The target is a carrier domain-containing protein from Gammaproteobacteria: MSNETKLMEIIAEILEVDIGELTFNTELNEDLWDSLAVVTFISEVDSNFEKIISPAEVSAAKTVADLLSLVK

The starting binder is an antibody Fv: VH: EVQLVQSGAEVKKPGASVKVSCKASGYTFTSYNMHWVRQAPGQGLEWIGGILPRYGLTIYRRKFQGRVTMTADTSTSTVYMELSSLRSEDTAVYYCARWNGYHFDYWGQGTLVTVSS VL: DVQVTQSPSSLSASVGDRVTITCRSSQSLSPSRRLISLSWYLHKPGKAPQLLIYEASTRASGVPDRFSGSGSGTDFTLTISSLQPEDFATYYCMQSYGLLSTFGQGTKVEIK

Computed backbone of the complex, before any changes:
């Protein structure tokens, strides 16, 4: 399973949507991408990819593509 | 050997605050999240929240939002939980527990907090 | 919010009995739901809780093989095949979803 596929699965679960509905252009509105979502994403990225990412940049992300670019 | 050692029992009056400590040893402190769970007399286990020590980020159960603050001191490998505006129903044994991403693998010995007039 | 319900709330049993405790979660545990996990804990008064089973069916290190977990989806079971004197305790299932954890209300196993 590719790192991108794993990351998309994590994002889909955090957003509580089917992965088939998730695209790179999917917008992260503030009601869905709240503080819980942000901290969960940071924790999952740390444990699954051993990558430390900026909480400020994760919180500021507007689209799924933005999140993917932080983990690259 | 992983160990989580908590501070001693506390007796508080309603409206006060309590701060419980949990000192970790035997592992890389910032590599694991630390959570707090309590048990009131005659009740089940209740998850309160957790902290990511590497980031200082916290997550709290909604019920405790606004009354609980968790902090971490990486220089002493210690997590703190402070609960404010105490009520009699906050009387409980409070546990710190290490989170491994999926479950709690190590637990502190517990700290009894008694809230009484 | 996830809800986790155990059954029964308490039971009386004798040494040697087979004991079955069930746990139902409002959110399904499936292979595609990587953020969701189910675990079982034992708790005795005056002691810290102890992990028994994780990922629904895997015994933690040092846990006797009379303890087993099974189940999938929303329904899970902890079984003690032959109850021992040290097994009289309260048992909790817990579902985690990401960083959020929810315990069942507990099942107290008492000596008959």
């Amino acid at each position: 399973m590719s790192n991108e596929t794993k990351l998309m699965e994590i994002i889909a679960e955090i957003l509580e949507v089917d992965i088939g509905e998730l695209t790179f252009n999917t917008e992260l509105n503030e009601d869905l991408w709240d503080s819980l979502a942000v901290v969960t994403f940071i924790s999952e990225v740390d444990s699954n990819f051993e990558k430390i990412i900026s909480p400020a940049e994760v919180s500021a992300a507007k689209t799924v593509a933005d999140l993917l670019s932080l983990v690259k | 050997e992983v160990q989580l050692v908590q501070s001693g029992a506390e007796v508080k009056k309603p409206g006060a605050s309590v701060k419980v400590s949990c000192k970790a040893s035997g592992y890389t402190f910032t590599s694991y999240n630390m959570h707090w769970v309590r048990q009131a007399p005659g009740q089940g286990l209740e998850w309160i929240g957790g902290i990511l020590p590497r980031y200082g980020l916290t997550i709290y159960r909604r019920k405790f939002q606004g009354r609980v603050t968790m902090t971490a001191d990486t220089s002493t490998s210690t997590v703190y939980m402070e609960l404010s505006s105490l009520r009699s129903e906050d009387t409980a044994v409070y546990y710190c527990a290490r989170w491994n991403g999926y479950h709690f693998d190590y637990w502190g010995q517990g700290t009894l907090v008694t809230v009484s007039s | 919010d996830v809800q986790v319900t155990q059954s029964p709330s308490s039971l009386s049993a004798s040494v040697g009995d087979r004991v079955t405790i069930t746990c139902r979660s409002s959110q399904s545990l499936s292979p595609s739901r990587r953020l969701i996990s189910l675990s079982w804990y034992l708790h005795k008064p005056g002691k810290a809780p102890q992990l028994l089973i994780y990922e629904a069916s895997t015994r933690a290190s040092g846990v006797p093989d009379r303890f087993s977990g099974s189940g999938s989806g929303t329904d899970f079971t902890l079984t003690i095949s032959s109850l021992q004197p040290e097994d009289f305790a309260t048992y909790y299932c817990m579902q985690s979803y990401g960083l959020l954890s929810t315990f069942g209300q507990g099942t107290k196993v008492e000596i008959k």

The site is mostly helical. The heavy chain's CDR-H2 loop covers a largely hydrophobic patch formed by target Leu36, Val39, Ile42, Ile52 and Pro55, and also reaches Ser43 and Asp46. The light chain's CDR-L1 meets target Ile10, Glu13, Ile14 and Glu44, while CDR-L3 touches both areas.

Numbering is sequential along each chain, and binder residues are marked heavy or light. All structures and binding effects here are model predictions, and experiments might show something different. Each candidate is built from the best design so far, the incumbent, and compared with it.

Do heavy Tyr55 to Val and light Leu35 to Tyr together make a better or a worse binder? Heavy Tyr55, in CDR-H2, lies against target Ile42, Ile52 and Pro55 and hydrogen-bonds to Asp46. Light Leu35, in CDR-L1, touches target Glu13, Ile14 and Glu44, with a backbone hydrogen bond to Glu13. The prediction is a far worse binder, with no reliable bound structure. Either substitution could be responsible.

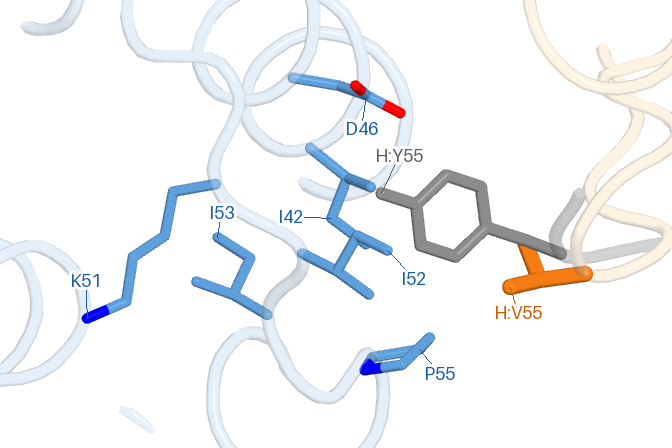
Heavy Tyr55 to Val is overlaid on the earlier pose, with the old side chain gray, the new one orange, and target residues including Ile42, Asp46, Ile52 and Pro55 blue. Only one of the repeated predictions is pictured each time, with dashes for its possible hydrogen bonds; only those that persist from model to model count as bonds in the text.

Does heavy Ile59 to Trp weaken or strengthen binding? This CDR-H2 isoleucine rests on target Leu36 and Val39. Predicted binding weakens sharply, and the antibody cannot be placed with confidence. The indole may be too large for the space beside the helix.

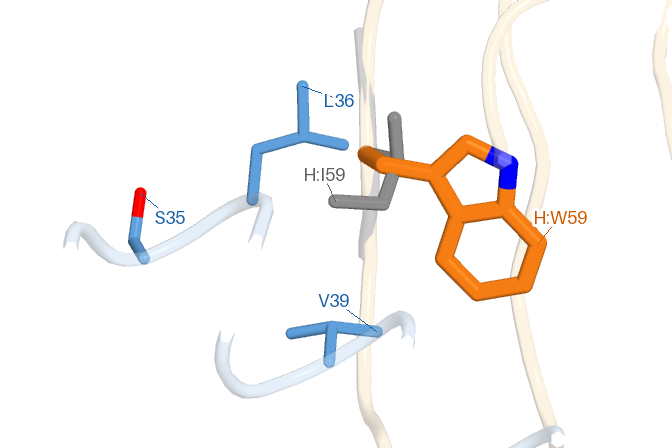
Heavy Ile59 to Trp is overlaid on the earlier pose near target Ser35, Leu36 and Val39.

Might heavy Asn33 to Gln be expected to bind more poorly? The asparagine, in CDR-H1, hydrogen-bonds to target Ser43. Yes, much poorer binding is expected, and no convincing complex emerges. Glutamine keeps the amide but adds a methylene, which suggests that reach matters here.

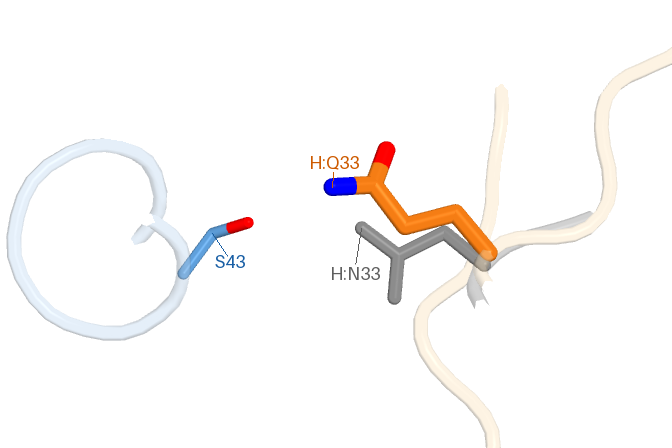
Heavy Asn33 to Gln is overlaid on the earlier pose beside target Ser43.

Is light Leu35 to Phe, replacing the leucine against target Glu13, Ile14 and Glu44, expected to let the binder engage more strongly? No, far less strongly in the prediction, which gives no dependable pose. A rigid ring may fit poorly into the loop as it stands.

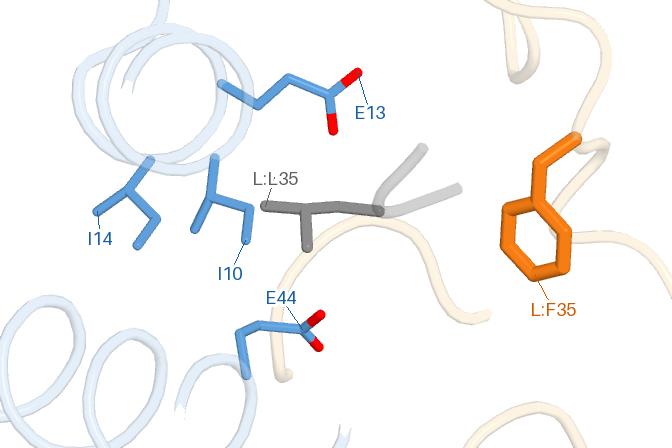
Light Leu35 to Phe is overlaid on the earlier pose near target Ile10, Glu13, Ile14 and Glu44.

Does heavy Gly101 to Lys render the binder less effective? This CDR-H3 glycine has no consistent contact with the target. No, it is predicted to be more effective, and this candidate becomes the incumbent. The lysine only grazes target Ser47, but neighboring heavy Tyr102 gains a hydrogen bond to target Glu44. Meanwhile, light Arg34 and Leu35 lose their backbone hydrogen bonds to target Glu13. Replacing a flexible glycine may steady CDR-H3 in a useful shape.

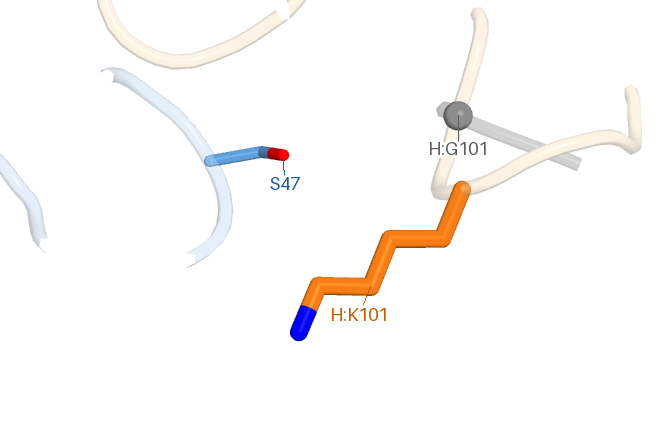
Heavy Gly101 to Lys is shown beside target Ser47.

Relative to the incumbent, would heavy Leu57 to His with light Ile36 to Val raise or lower binding? Heavy Leu57, in CDR-H2, contacts target Val39, Ile42 and Pro55, while light Ile36, in CDR-L1, brushes target Glu13. The pair is predicted to lower it greatly, leaving no trustworthy pose. A polar histidine on a hydrophobic patch is a plausible cause, though the two effects cannot be separated.

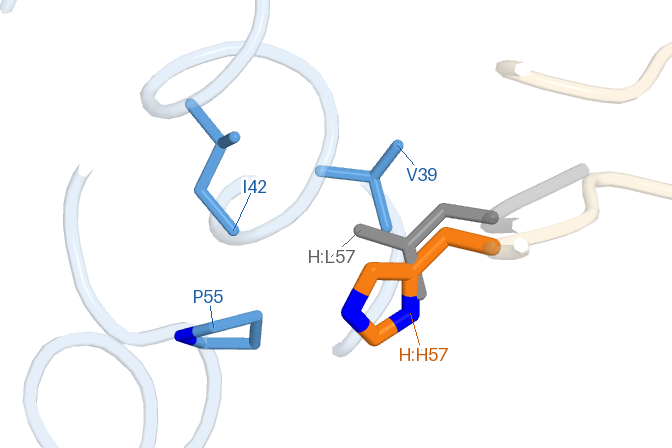
Heavy Leu57 to His is shown with target Val39, Ile42 and Pro55.

Is the binder better or worse with light Leu100 to Ile and light Ser101 to Ala, both in CDR-L3? The leucine rests against target Leu36, and the serine makes no lasting contact. It is predicted to be better, so both substitutions join heavy Lys101 in the incumbent. The new isoleucine only skims target Leu36, and the alanine has no steady partner. The contacts do not explain the gain, and neither substitution can take sole credit.

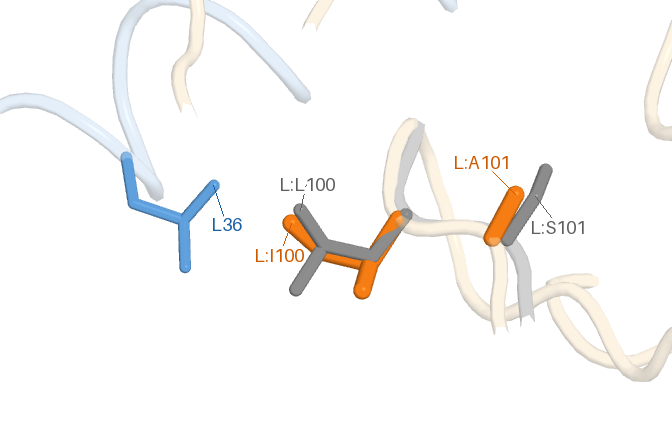
Light Leu100 to Ile and Ser101 to Ala are shown with target Leu36.

Does heavy Tyr55 to Arg strengthen or weaken binding? In the incumbent, the tyrosine still covers target Ile42, Ile52 and Pro55, though without its hydrogen bond to Asp46. Modelled binding weakens severely, and no clear pose is found. A flexible, charged side chain probably cannot reproduce the tyrosine's fit, even with an aspartate nearby.

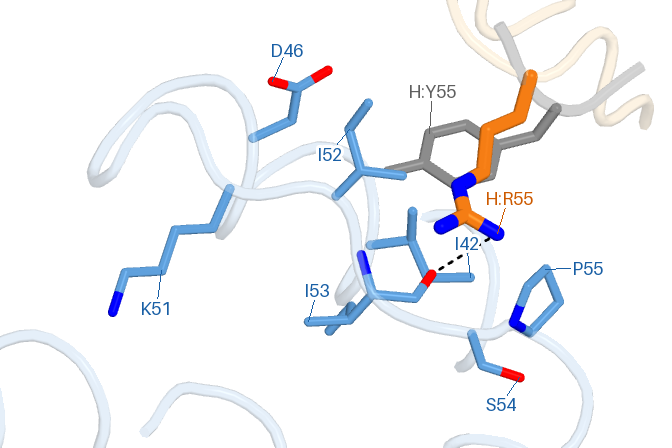
Heavy Tyr55 to Arg is shown near target Ile42, Asp46, Ile52 and Pro55.

Might a candidate with light Arg34 to Gly and light Tyr97 to Phe be expected to bind more poorly? The CDR-L1 arginine leans on target Ile10, and the CDR-L3 tyrosine hydrogen-bonds to target Glu16 and the backbone of Glu13. Yes, far poorer binding is predicted. Both new residues merely brush target Glu13, and light Leu35 loses contact with target Ile14 and Glu44. The missing hydroxyl and a looser CDR-L1 could both contribute.

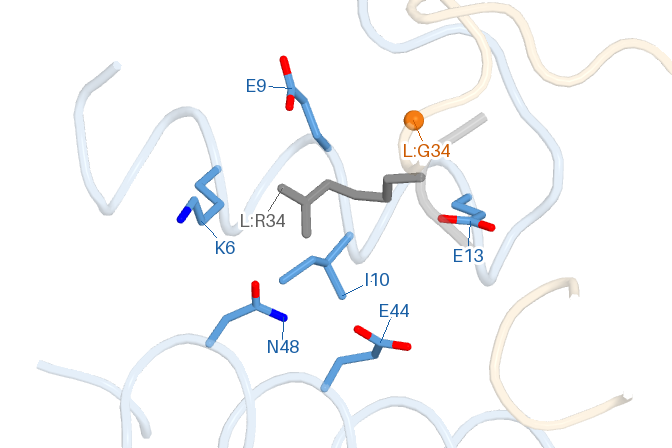
Light Arg34 to Gly is shown near target Ile10, Glu13, Glu44 and Asn48.

Is heavy Tyr55 to Phe, which removes the hydroxyl from the ring over target Ile42, Ile52 and Pro55, expected to make the binder engage more strongly? No, predicted engagement is much weaker, with no credible bound arrangement. The hydroxyl seems to matter, although the incumbent's contacts do not show why.

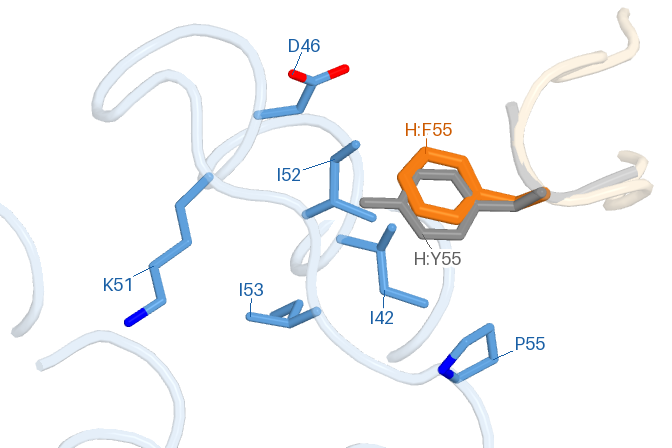
Heavy Tyr55 to Phe is shown near target Ile42, Asp46, Ile52 and Pro55.

Do light Leu35 to Phe and light Leu99 to Met make the binder less effective? The first leucine touches target Glu13, Ile14 and Glu44, and the second, in CDR-L3, touches target Val39 and Ser43. Yes, it is predicted to be far less effective. The phenylalanine trades target Glu44 for Thr40, the methionine loses target Val39, and light Arg34 leaves target Ile10. The lost packing may add up, but the blame cannot be assigned to one substitution.

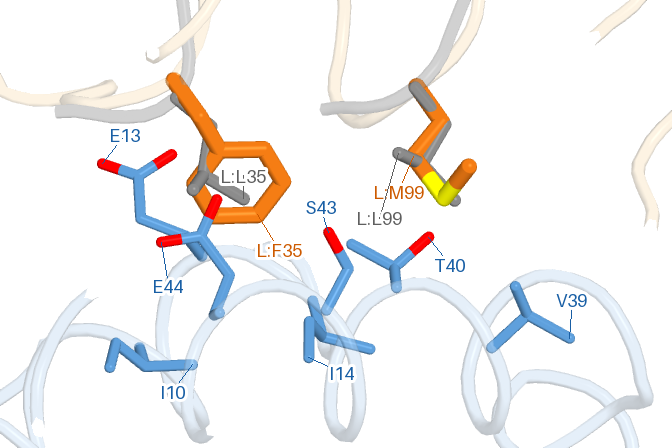
Light Leu35 to Phe and Leu99 to Met are shown near target Glu13, Ile14, Val39, Thr40 and Ser43.

Would light Leu35 to Phe paired with light Ile36 to Leu raise or lower binding? Light Leu35 sits against target Glu13, Ile14 and Glu44, while its neighbor just reaches Glu13. Neither: predicted binding is about the same, and the incumbent stays. The phenylalanine keeps those partners and adds target Thr40, while light Leu36 makes no steady contact. Light Arg33 loses its salt bridge to target Glu13 and light Tyr97 its bond to target Glu16, but light Arg34 and Tyr97 gain contacts with target Glu13. The neighboring substitution may help the loop accommodate the ring.

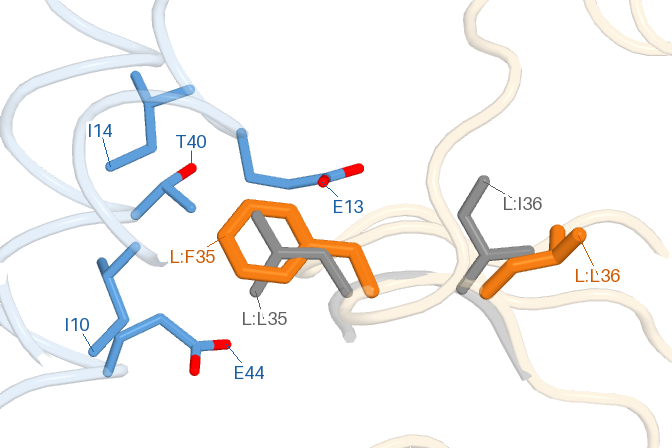
Light Leu35 to Phe and Ile36 to Leu are shown with target Ile10, Glu13, Ile14, Thr40 and Glu44.

Does heavy Tyr55 to Val alone, replacing the ring that spans target Ile42, Ile52 and Pro55, give a better or a worse binder? It gives a much worse one in the prediction. Of those partners, valine retains only Ile52, and it is probably too short to span the patch. Farther away, heavy Tyr102 stops packing against target Glu44 and light Arg34 leaves target Ile10.

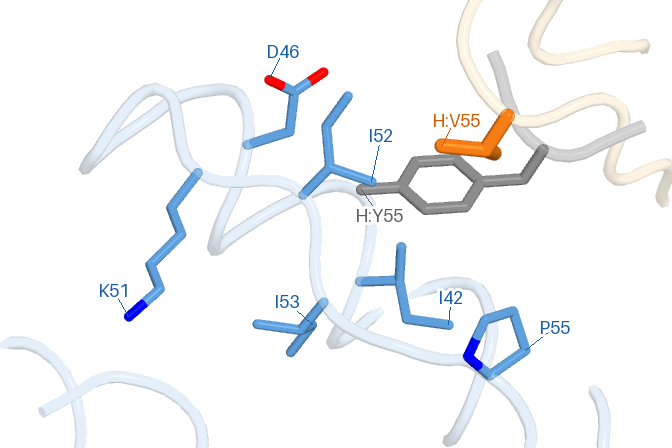
Heavy Tyr55 to Val is shown near target Ile42, Asp46, Ile52 and Pro55.

Does heavy Lys101 to Gln weaken or strengthen binding? In the incumbent, the lysine lies against target Ser47. Computed binding holds steady, so the lysine stays. Glutamine keeps that contact and adds a hydrogen bond to the serine, while light Arg34 comes close to the like-charged target Lys6. A positive charge therefore seems unnecessary at heavy position 101.

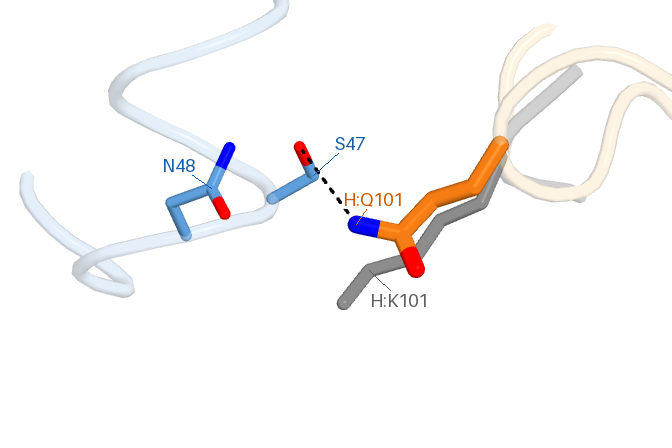
Heavy Lys101 to Gln is shown with target Ser47 and Asn48.

Might a candidate with light Leu35 to Tyr alone, at the contact with target Glu13, Ile14 and Glu44, be expected to bind more poorly? Yes, poorer binding is predicted. The new tyrosine keeps only target Glu13, and light Tyr97 loses its bond to that residue's backbone, although light Leu99 picks up target Thr40. The longer, more polar side chain apparently cannot settle where leucine does.

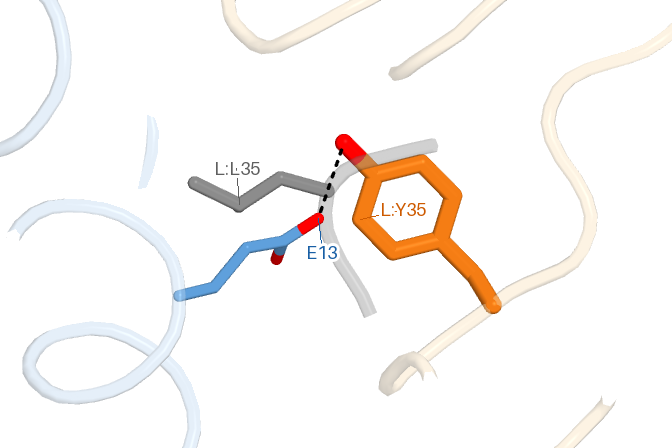
Light Leu35 to Tyr is shown beside target Glu13, with the old binder overlaid on the new pose.

Is heavy Tyr55 to Trp, enlarging the ring on target Ile42, Ile52 and Pro55, expected to let the binder engage more strongly? No, it is predicted to engage far less strongly. Tryptophan adds target Ile53 and Ser54, but the pose shifts. CDR-H3 gains contacts, including a salt bridge to target Glu50, while heavy Arg54 loses its salt bridge to target Asp46, heavy Leu52 leaves target Ser43, and light Leu35 leaves target Glu13. The new contacts seem not to repay those displaced.

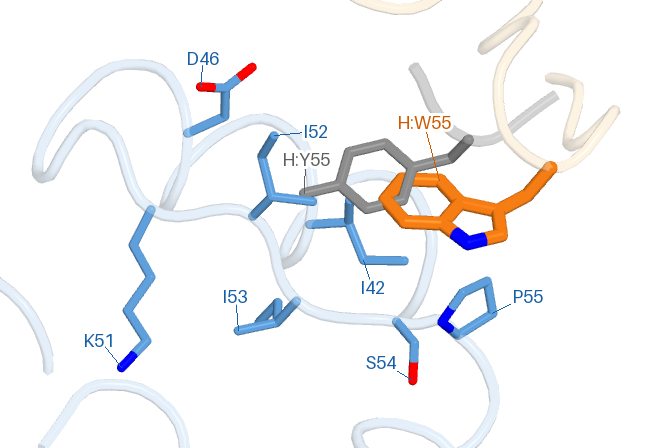
Heavy Tyr55 to Trp is shown near target Ile42, Asp46, Ile52, Ile53, Ser54 and Pro55.

Do heavy Tyr55 to Val and light Ile100 to Val render the binder less effective? The tyrosine covers target Ile42, Ile52 and Pro55, and the isoleucine grazes target Leu36. Yes, it is expected to be much less effective. Light Val100 settles against target Leu36, but heavy Val55 holds only target Ile52, and hydrogen bonds to target Ser43 and Glu16 disappear. The heavy substitution fares badly alone, so it is probably enough to explain the loss.

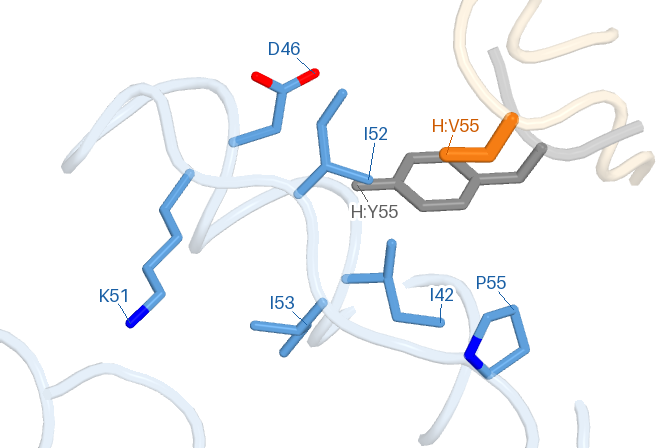
Heavy Tyr55 to Val is shown with target Ile42, Asp46, Ile52 and Pro55.

Would heavy Leu57 to Trp raise or lower binding relative to the incumbent, where the leucine touches target Val39 and Pro55? It is predicted to lower binding steeply, with no reliable placement on the target. Both rings tried here appear in poor candidates, which suggests that the space suits a smaller aliphatic side chain.

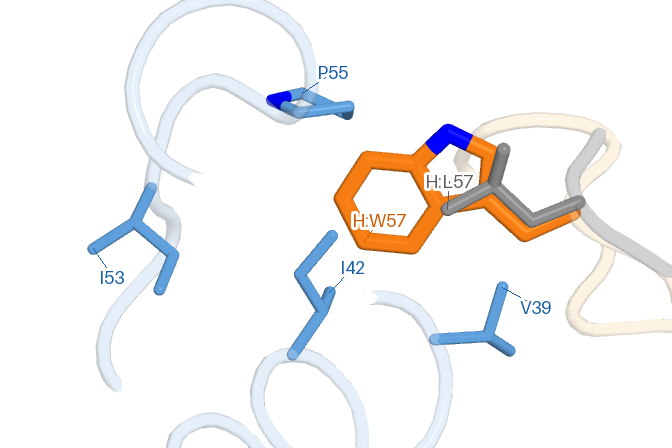
Heavy Leu57 to Trp is overlaid on the earlier pose near target Val39, Ile42, Ile53 and Pro55.

The best design overall carries heavy Gly101 to Lys, light Leu100 to Ile and light Ser101 to Ala: VH: EVQLVQSGAEVKKPGASVKVSCKASGYTFTSYNMHWVRQAPGQGLEWIGGILPRYGLTIYRRKFQGRVTMTADTSTSTVYMELSSLRSEDTAVYYCARWNKYHFDYWGQGTLVTVSS VL: DVQVTQSPSSLSASVGDRVTITCRSSQSLSPSRRLISLSWYLHKPGKAPQLLIYEASTRASGVPDRFSGSGSGTDFTLTISSLQPEDFATYYCMQSYGLIATFGQGTKVEIK

It is predicted to bind far better than the starting antibody, with moderate confidence in the modelled interface.

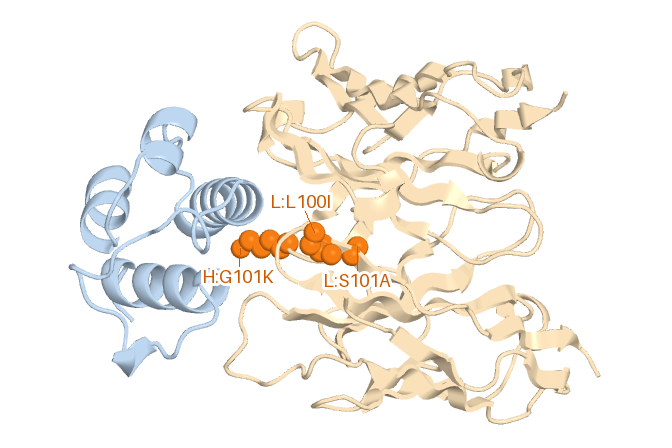
The final complex shows the target in pale blue and the binder in pale orange, with side chains that differ from the start as orange spheres.

What does this target want from a binder? The predictions favor a close fit between CDR-H2 and the hydrophobic patch: tyrosine at heavy 55, where Val, Arg, Phe and Trp all fall far short, and medium aliphatic side chains at heavy 57 and 59. They also favor the short amide of heavy Asn33 at target Ser43, and lysine or glutamine over glycine at heavy 101. Heavy Leu52, Arg54 and Tyr102 add packing, a salt bridge and a hydrogen bond respectively, though no candidate varies them.

On the light chain, the predictions favor keeping Arg33, Arg34 and Tyr97 around target Ile10, Glu13 and Glu16, Leu99 against target Val39, and the pairing of light Ile100 with Ala101, although that evidence comes from contacts and paired substitutions. Leucine is the safest choice at light 35, where phenylalanine breaks even only alongside light Leu36. Above all, the predictions argue against adding bulky rings where aliphatic side chains already fit, and against assuming that a conservative substitution is harmless.